# Side-chain replacements in a nanobody designed against PqqD

The target is coenzyme PQQ synthesis protein D (PqqD) from Actinomycetes, or possibly one domain of it: MERIEVDLHDRGNAAVLRLPPRRFPGVLIQGDSLSVLREDVELVRAALRAGDLVTAREWADHLGAELDALLGHYVAVLDRDGITLPFVRPPPPPGPTAGPAPDWAGDGG

The starting binder is a nanobody (VHH): QLQLVESGGGLVQAGGSMRLSCAASRNILHYYVGWHRQAPGKQRELVAKIGLFSADYADSVKGRFTISRDNTKNTVYLQMNSLKVEDTAVYYCAAIDRESATLYWGQGTQVTVSS

Folding the sequences together gives this model.
Amino acid sequence: MERIEVDLHDRGNAAVLRLPPRRFPGVLIQGDSLSVLREDVELVRAALRAGDLVTAREWADHLGAELDALLGHYVAVLDRDGITLPFVRPPPPPGPTAGPAPDWAGDGG
Amino acid sequence: QLQLVESGGGLVQAGGSMRLSCAASRNILHYYVGWHRQAPGKQRELVAKIGLFSADYADSVKGRFTISRDNTKNTVYLQMNSLKVEDTAVYYCAAIDRESATLYWGQGTQVTVSS
């Protein structure tokens, strides 16, 4: 096990930090969150194999919204701390999230 | 079985702030989680929902409410600022199992905003 000091720019579920040999900060994604992202990709792939393009698009849009939020958080933290982005600034995402989350209109039971 | 328990409701003056908590009986990372509310005589409406990194809000609360989660505590929060009388409602935490689409509701917590 190695222990090192890092520059911590933001903490929380998706911490922003810089490992000393790196020039730019990265985002720390916890292993359980990474597993859920992988499951989201598999849901897209499964829907495509089944020929269900509506479901596939819904899961892809959800995954896109998650990555847009994560990248937006990274950009905001670097802007706050006066750090130049290591990539071309992305355009704003399209309007409000249309995520795949089902309608919550169930009867509760 | 997933159990959801809301807390933090009560009486607050218009313009005030309140934070609701939704504690889950187990890890909710694989669930869709959101806050809903039901005002007297109205249908239950989605207020906010949260994913891994994303959040989405009803137009009526954008800029005033913030949904967040603490994955170490299996808890989802709703921070409500600049409260208005029309925010008066019972607030429910809800979660949907990604695999089964089973919908779980908490018991609700009353929020009353007085003028």

The site combines a helical surface of the target with its proline-rich C-terminal loop. The binder's CDR2 sits against target Val36, Leu37, Glu66 and Leu70, while CDR1 and CDR3 reach the acidic target residues Glu39 and Asp40. In the loop, target Trp104 is surrounded by side chains from CDR1, CDR3 and the framework. Numbering is sequential along each chain and follows no antibody scheme.

All structures are predicted, and each effect comes from comparing computed interfaces, with nothing measured. Each round modifies the best design so far, called the reference, and every replacement is in the binder.

## CDR2 and the target helices

Round 1 combines p.Leu52Arg and p.Ser54Thr in CDR2. Leu52 rests against target Ser33, Val36 and Leu37 and makes a backbone hydrogen bond to target Glu66, which Ser54 engages through both backbone and side chain. The pair is predicted to be strongly deleterious. The variant cannot be placed reliably, so its contacts are unknown. A charged arginine probably suits the largely nonpolar patch poorly, although the branched threonine may also disturb the bonds to Glu66.

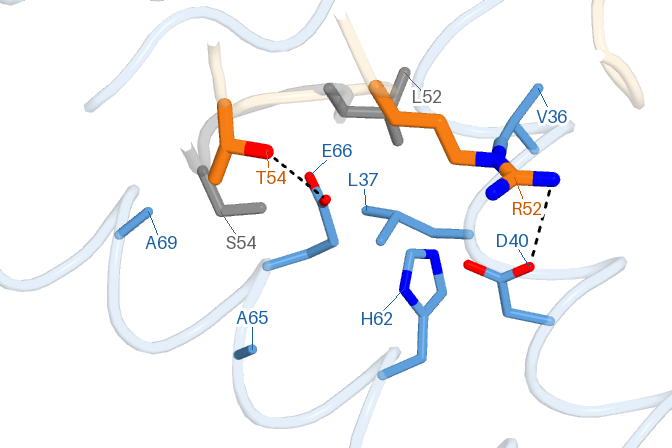
Replacements p.Leu52Arg and p.Ser54Thr, with old side chains in gray, new ones in orange and target residues, including Val36, Leu37 and Glu66, in blue. The close-ups each come from a single predicted structure, whose polar contacts are dashed; the text counts only contacts that most of the models share.

Round 2 pairs p.Leu52Arg with p.Phe53Asn. Next to the patch covered by Leu52, Phe53 contacts target Ala14, Leu37, Glu66, Ala69 and Leu70. Predicted binding is weaker, and no dependable pose emerges. Two adjacent hydrophobic side chains become polar, which plausibly leaves the target's leucines without a partner, but the share of each replacement is unresolved.

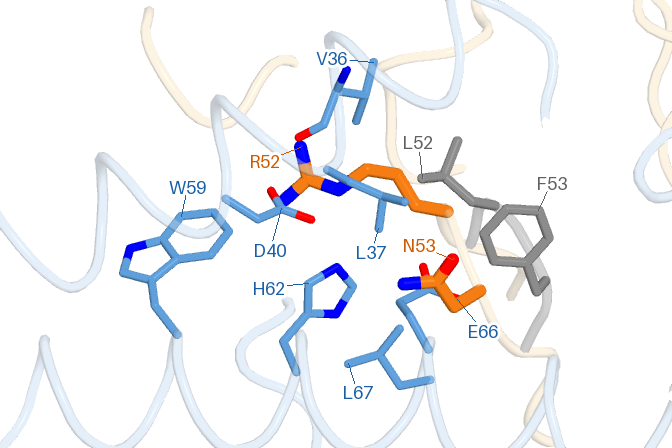
Replacements p.Phe53Asn and p.Leu52Arg, overlaid on the reference pose, with target Val36, Leu37 and Glu66.

Round 3 tests p.Leu52Arg with p.Arg98Gly. Leu52 covers target Val36 and Leu37, and Arg98 in CDR3 forms a salt bridge with target Asp40. The combination is predicted to be deleterious, and the binder's position is uncertain. Losing the salt bridge may contribute, though the recurrence of Arg52 in the weakened variants points to a cost for charge at that position.

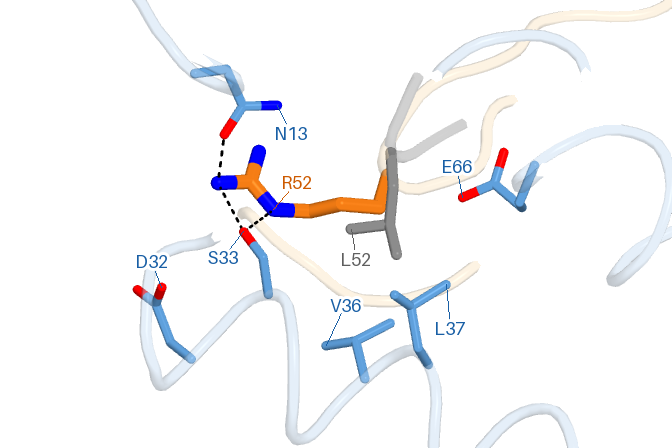
Replacement p.Leu52Arg beside target Ser33, Val36, Leu37 and Glu66.

## The tryptophan contacts and the helical surface

Round 4 makes a single replacement in CDR1, p.Tyr32Ser. The tyrosine touches target Trp59 and His62 on a helix and Pro102 and Trp104 in the loop. The change is predicted to be neutral, and the reference stands. Ser32 only grazes Trp59, the pose shifts, and binder Leu46 loses Trp104. Binder His30 gains packing with target Glu39, as does Arg98 with target Glu39 and Leu43, which may offset the missing ring.

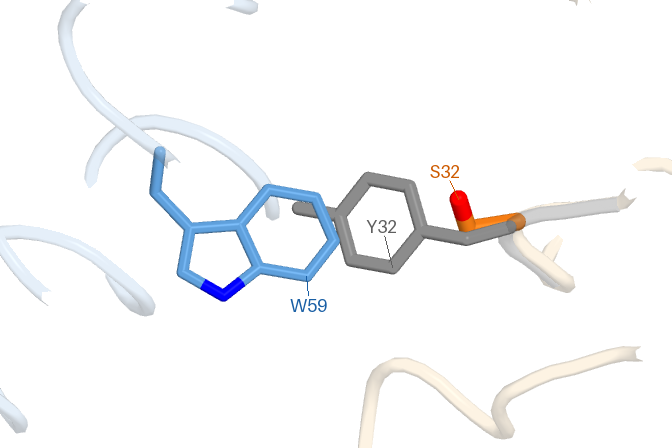
Replacement p.Tyr32Ser near target Trp59, with the earlier binder superposed on the new pose.

Round 5 introduces p.Leu52Ile and p.Leu103Ile. Leu52 occupies its helical patch, and Leu103 in CDR3 leans on target Trp104. Predicted binding is essentially unchanged. Ile52 keeps the leucine's contacts and adds a backbone hydrogen bond to target Asn13, whereas Ile103 merely brushes target Asp103. Binder Lys49 gains a bond to the backbone of target Gly99, while binder Leu46 and Phe53 lose packing with Trp104 and Glu66, respectively. The patch appears to accept another aliphatic side chain of the same size.

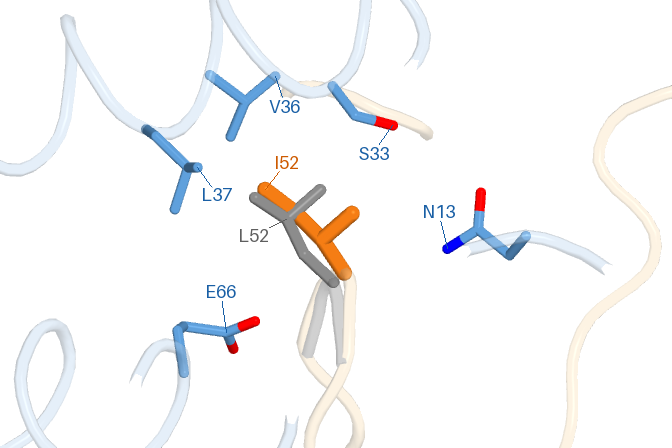
Replacement p.Leu52Ile with target Asn13, Ser33, Val36, Leu37 and Glu66.

Round 6 combines p.Leu52Lys with p.Ala94Met. Leu52 lies on target Val36 and Leu37, and the small Ala94 of CDR3 sits against target Trp104. Predicted binding is much weaker, with no reliable placement of the binder. Lysine may meet the same polarity mismatch as arginine, and methionine may crowd the tryptophan; either could account for the loss.

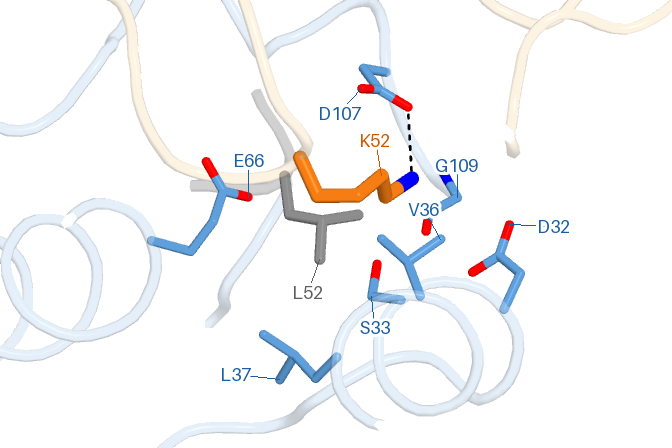
Replacement p.Leu52Lys among target Asp32, Ser33, Val36, Leu37 and Glu66.

Round 7 applies p.Leu52Phe and p.Arg98Ser, changing the residues that contact the target's Val36 patch and Asp40, respectively. A strongly deleterious effect is predicted, and the new contacts cannot be assigned. Phenylalanine is hydrophobic but may be too bulky here. Because the salt-bridging arginine is removed at the same time, a size limit at position 52 remains tentative.

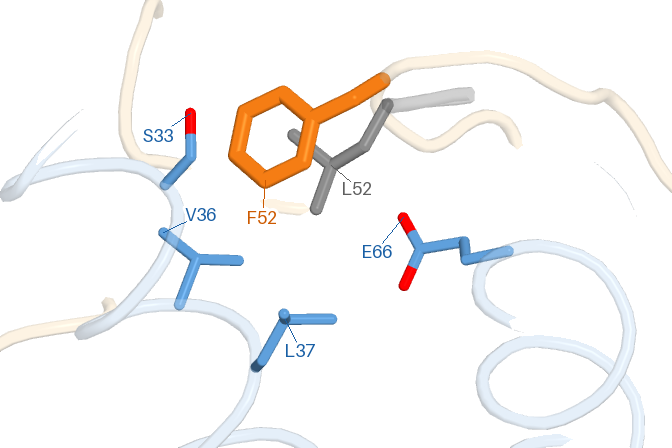
Replacement p.Leu52Phe with target Ser33, Val36, Leu37 and Glu66.

Round 8 tests p.Tyr32Arg with p.Asp56Phe. Tyr32 spans the target's helix and loop, while Asp56 in CDR2 has no persistent target contact. The pair is predicted to be neutral and is not retained. Arg32 lies against target Trp59 and hydrogen bonds to His62, Phe56 reaches target Pro102, and binder Arg98 also meets Trp59. These contacts may compensate for the loop contacts lost with the tyrosine.

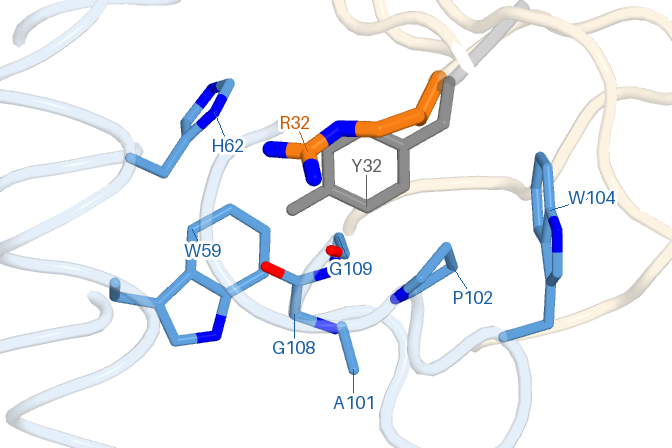
Replacement p.Tyr32Arg near target Trp59, His62, Pro102 and Trp104.

Round 9 makes p.Tyr32Phe alone, removing the hydroxyl from the ring that touches target Trp59, His62, Pro102 and Trp104. This is predicted to be beneficial, and the variant becomes the reference. Phe32 keeps those contacts except His62. A less polar ring may sit more comfortably among tryptophan and proline side chains, although no new contact explains the gain.

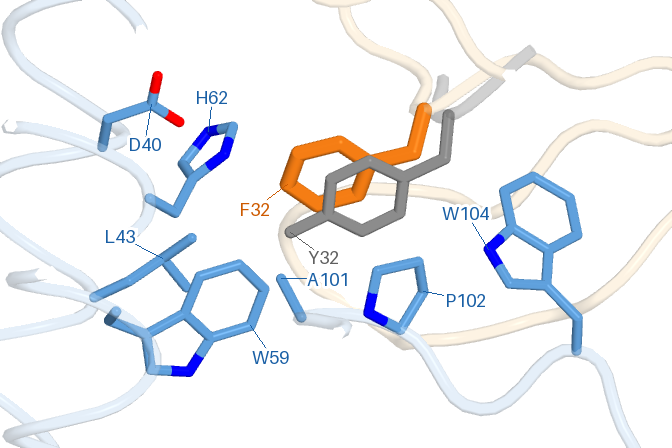
Replacement p.Tyr32Phe among target Trp59, His62, Pro102 and Trp104.

Round 10 introduces p.Phe32Arg, exchanging the ring that contacts target Trp59, Pro102 and Trp104. Predicted binding stays about the same, so Phe32 is kept. Arg32 packs only against Trp104, and binder Arg98 loses a contact with target Val36. Arginine's flat, cationic end can associate with aromatic rings, which may explain its tolerance here and in round 8.

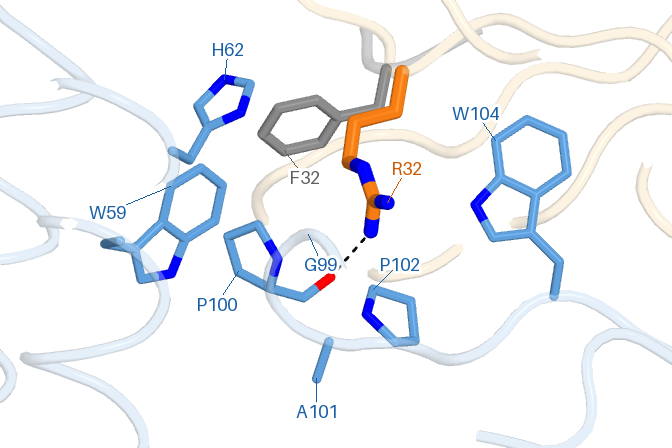
Replacement p.Phe32Arg with target Trp59, His62, Pro102 and Trp104.

Round 11 combines p.Phe32Leu and p.Phe53Leu. In the reference, Phe32 meets target Trp59, Pro102 and Trp104, and Phe53 meets target Ala14, Glu66 and Leu70. The pair is predicted to be strongly deleterious, and no trustworthy pose results. Leucine preserves hydrophobicity but lacks the ring's broad face. Since position 32 has tolerated even serine, Phe53 is the likelier source of the loss, though it is not tested alone.

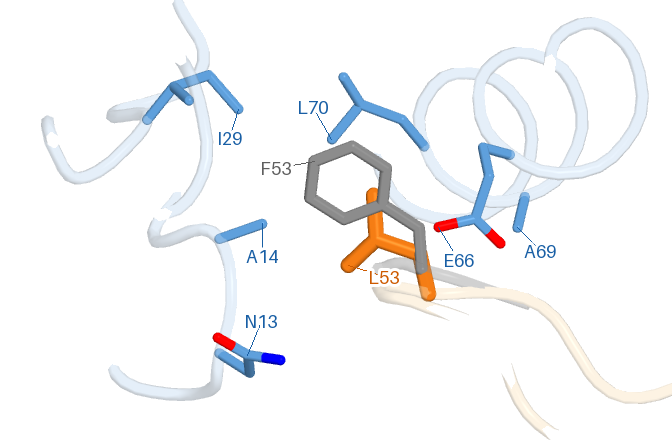
Replacement p.Phe53Leu beside target Ala14, Ile29, Glu66, Ala69 and Leu70.

## The acidic patch at target Glu39 and Asp40

Round 12 pairs p.His30Asn with p.Arg98Ser. His30 in CDR1 hydrogen bonds to target Glu39, while Arg98 touches target Val36 and forms the salt bridge with Asp40. Predicted binding is far weaker, and the geometry is too uncertain to yield contacts. Shorter, neutral side chains probably fail to engage these neighbouring carboxylates. With CDR2 left intact, the result suggests that the acidic patch matters in its own right.

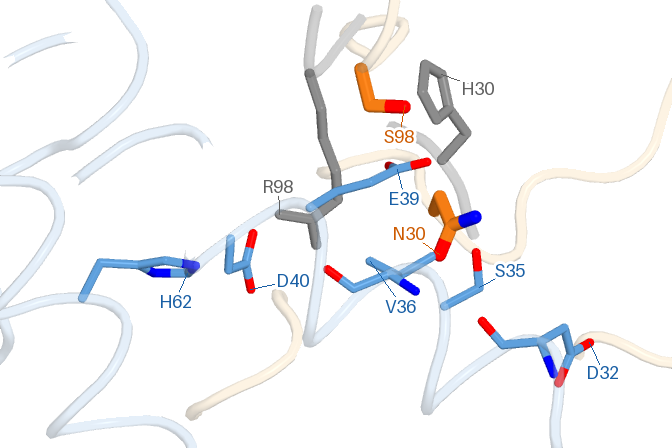
Replacements p.Arg98Ser and p.His30Asn, overlaid on the reference pose, with target Val36, Glu39 and Asp40.

## Target Glu66 and the C-terminal loop

Round 13 tests p.Asp56Phe with p.Ser100Gly. In the current reference, Asp56 touches and hydrogen bonds to target Thr97, and Ser100 in CDR3 has no stable partner on the target. The pair is predicted to be beneficial, and both replacements carry forward. Phe56 rests on target Ala98, and Gly100 skims target Pro102. Binder Lys49 gains a bond to the Ala98 backbone, Ser54 reaches target Ala65, Arg98 trades target Val36 for Trp59, and Phe53 loses its packing with Glu66. A nonpolar ring may suit this alanine- and proline-rich loop better than a carboxylate. However, Phe56 also appears in the neutral pair of round 8, and the flexibility of glycine may contribute.

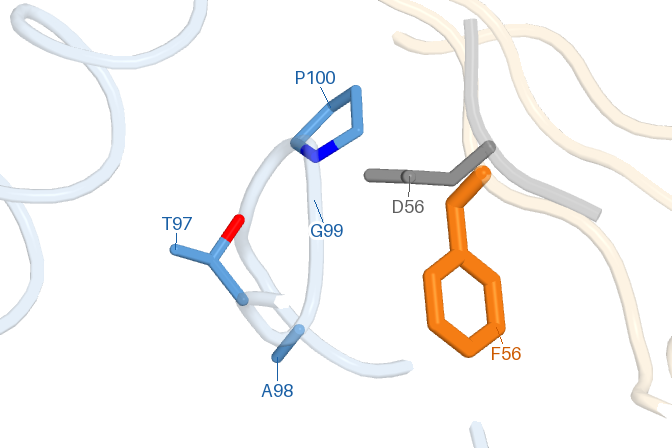
Replacement p.Asp56Phe alongside target Thr97, Ala98, Gly99 and Pro100.

Round 14 introduces p.Gly51Ser in CDR2 and p.Glu99Arg in CDR3. Gly51 makes only marginal contact with target Glu66, and Glu99 has no lasting target contact. Predicted binding is stronger, making this variant the reference. Ser51 hydrogen bonds to Glu66, and Arg99 lightly touches target Pro102. Binder Phe53 loses target Ala14, and binder Leu103 loses target Asp107. The added bond is a plausible cause, but the charge reversal could also help against an acidic target, and the round does not separate them.

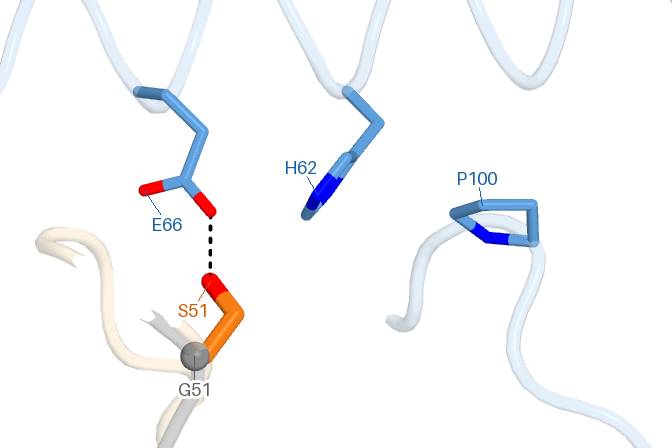
Replacement p.Gly51Ser with target His62, Glu66 and Pro100.

Round 15 makes p.Ala55Thr at a CDR2 position that scarcely reaches target Pro96. The predicted effect is neutral, and alanine stays. Thr55 is just as marginal, and binder Arg98 loses its contact with target Leu43. This side chain probably lies too far toward the rim for a modest enlargement to matter.

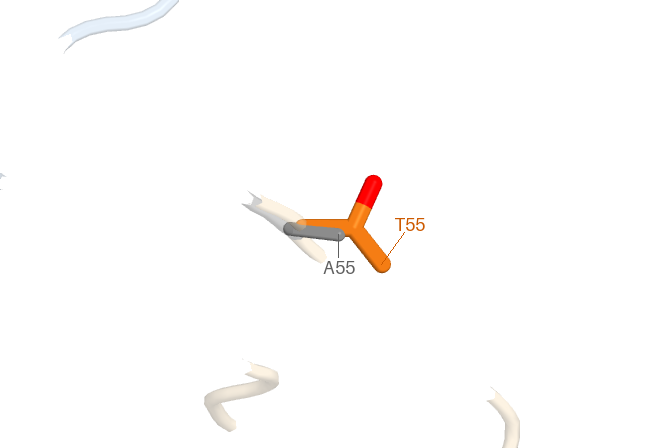
Replacement p.Ala55Thr, with no target residue near enough to be drawn.

Round 16 combines p.Asp97Ala and p.Leu103Val in CDR3, where the original residues make glancing contact with target Pro102 and Trp104, respectively. Predicted binding is comparable to that of the reference, and neither replacement is kept. Ala97 has no consistent contact, while Val103 settles against Trp104. Binder Lys49 gains a bond to the backbone of target Pro100 but loses packing with Ala98, and Arg99 reaches target Leu43. The variant appears to exchange peripheral contacts without a net gain.

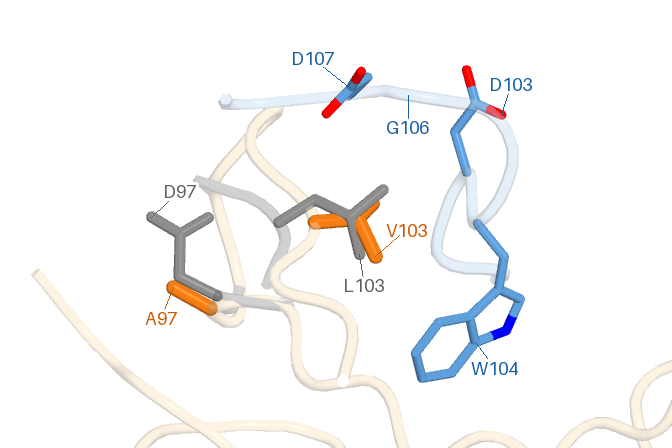
Replacements p.Leu103Val and p.Asp97Ala near target Asp103, Trp104, Gly106 and Asp107.

## The complete interface

The best design is the round 14 variant, which carries p.Tyr32Phe, p.Gly51Ser, p.Asp56Phe, p.Glu99Arg and p.Ser100Gly. Its predicted binding is much stronger than that of the starting nanobody, and its interface is modelled with confidence.

Its sequence is: QLQLVESGGGLVQAGGSMRLSCAASRNILHYFVGWHRQAPGKQRELVAKISLFSAFYADSVKGRFTISRDNTKNTVYLQMNSLKVEDTAVYYCAAIDRRGATLYWGQGTQVTVSS

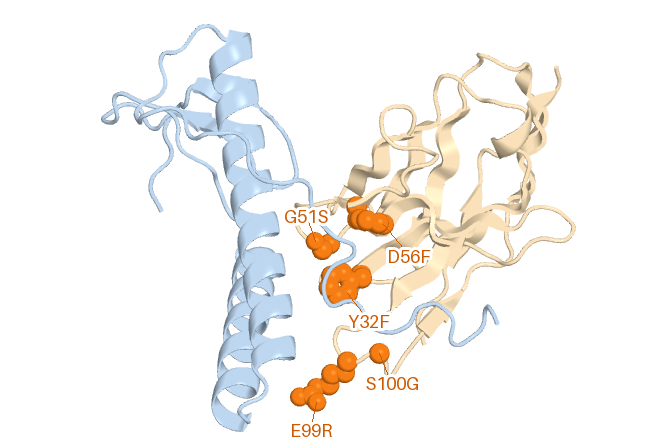
The whole final complex, with the target in pale blue, the binder in pale orange and the side chains that differ from the start as orange spheres.

On the target helices, the predictions favor a CDR2 that joins hydrophobic packing to hydrogen bonding. Leucine or isoleucine at binder position 52 covers target Val36 and Leu37, and phenylalanine at 53 meets target Leu37 and Leu70. Serines at 51 and 54, together with the CDR2 backbone, hold target Glu66. At the acidic patch, the predictions favor keeping binder His30 for target Glu39 and binder Arg98 for target Asp40.

Between target Trp59 and Trp104, phenylalanine is preferred to tyrosine at binder position 32, the only gain traced to a single replacement, and arginine is tolerated. Binder His36, Ala94 and Ile96 complete the packing around Trp104. Phe56 with Gly100, and Ser51 with Arg99, are supported as pairs, while the modest changes tried at 55, 97 and 103 make little predicted difference.

The predictions disfavor a positive charge or an aromatic ring at binder position 52, loss of the ring at 53, and short neutral residues at 98. Asn30, Thr54 and Met94 also warrant caution. All of these warnings rest on paired replacements, so they are firmest where the pattern recurs, at positions 52, 53 and 98.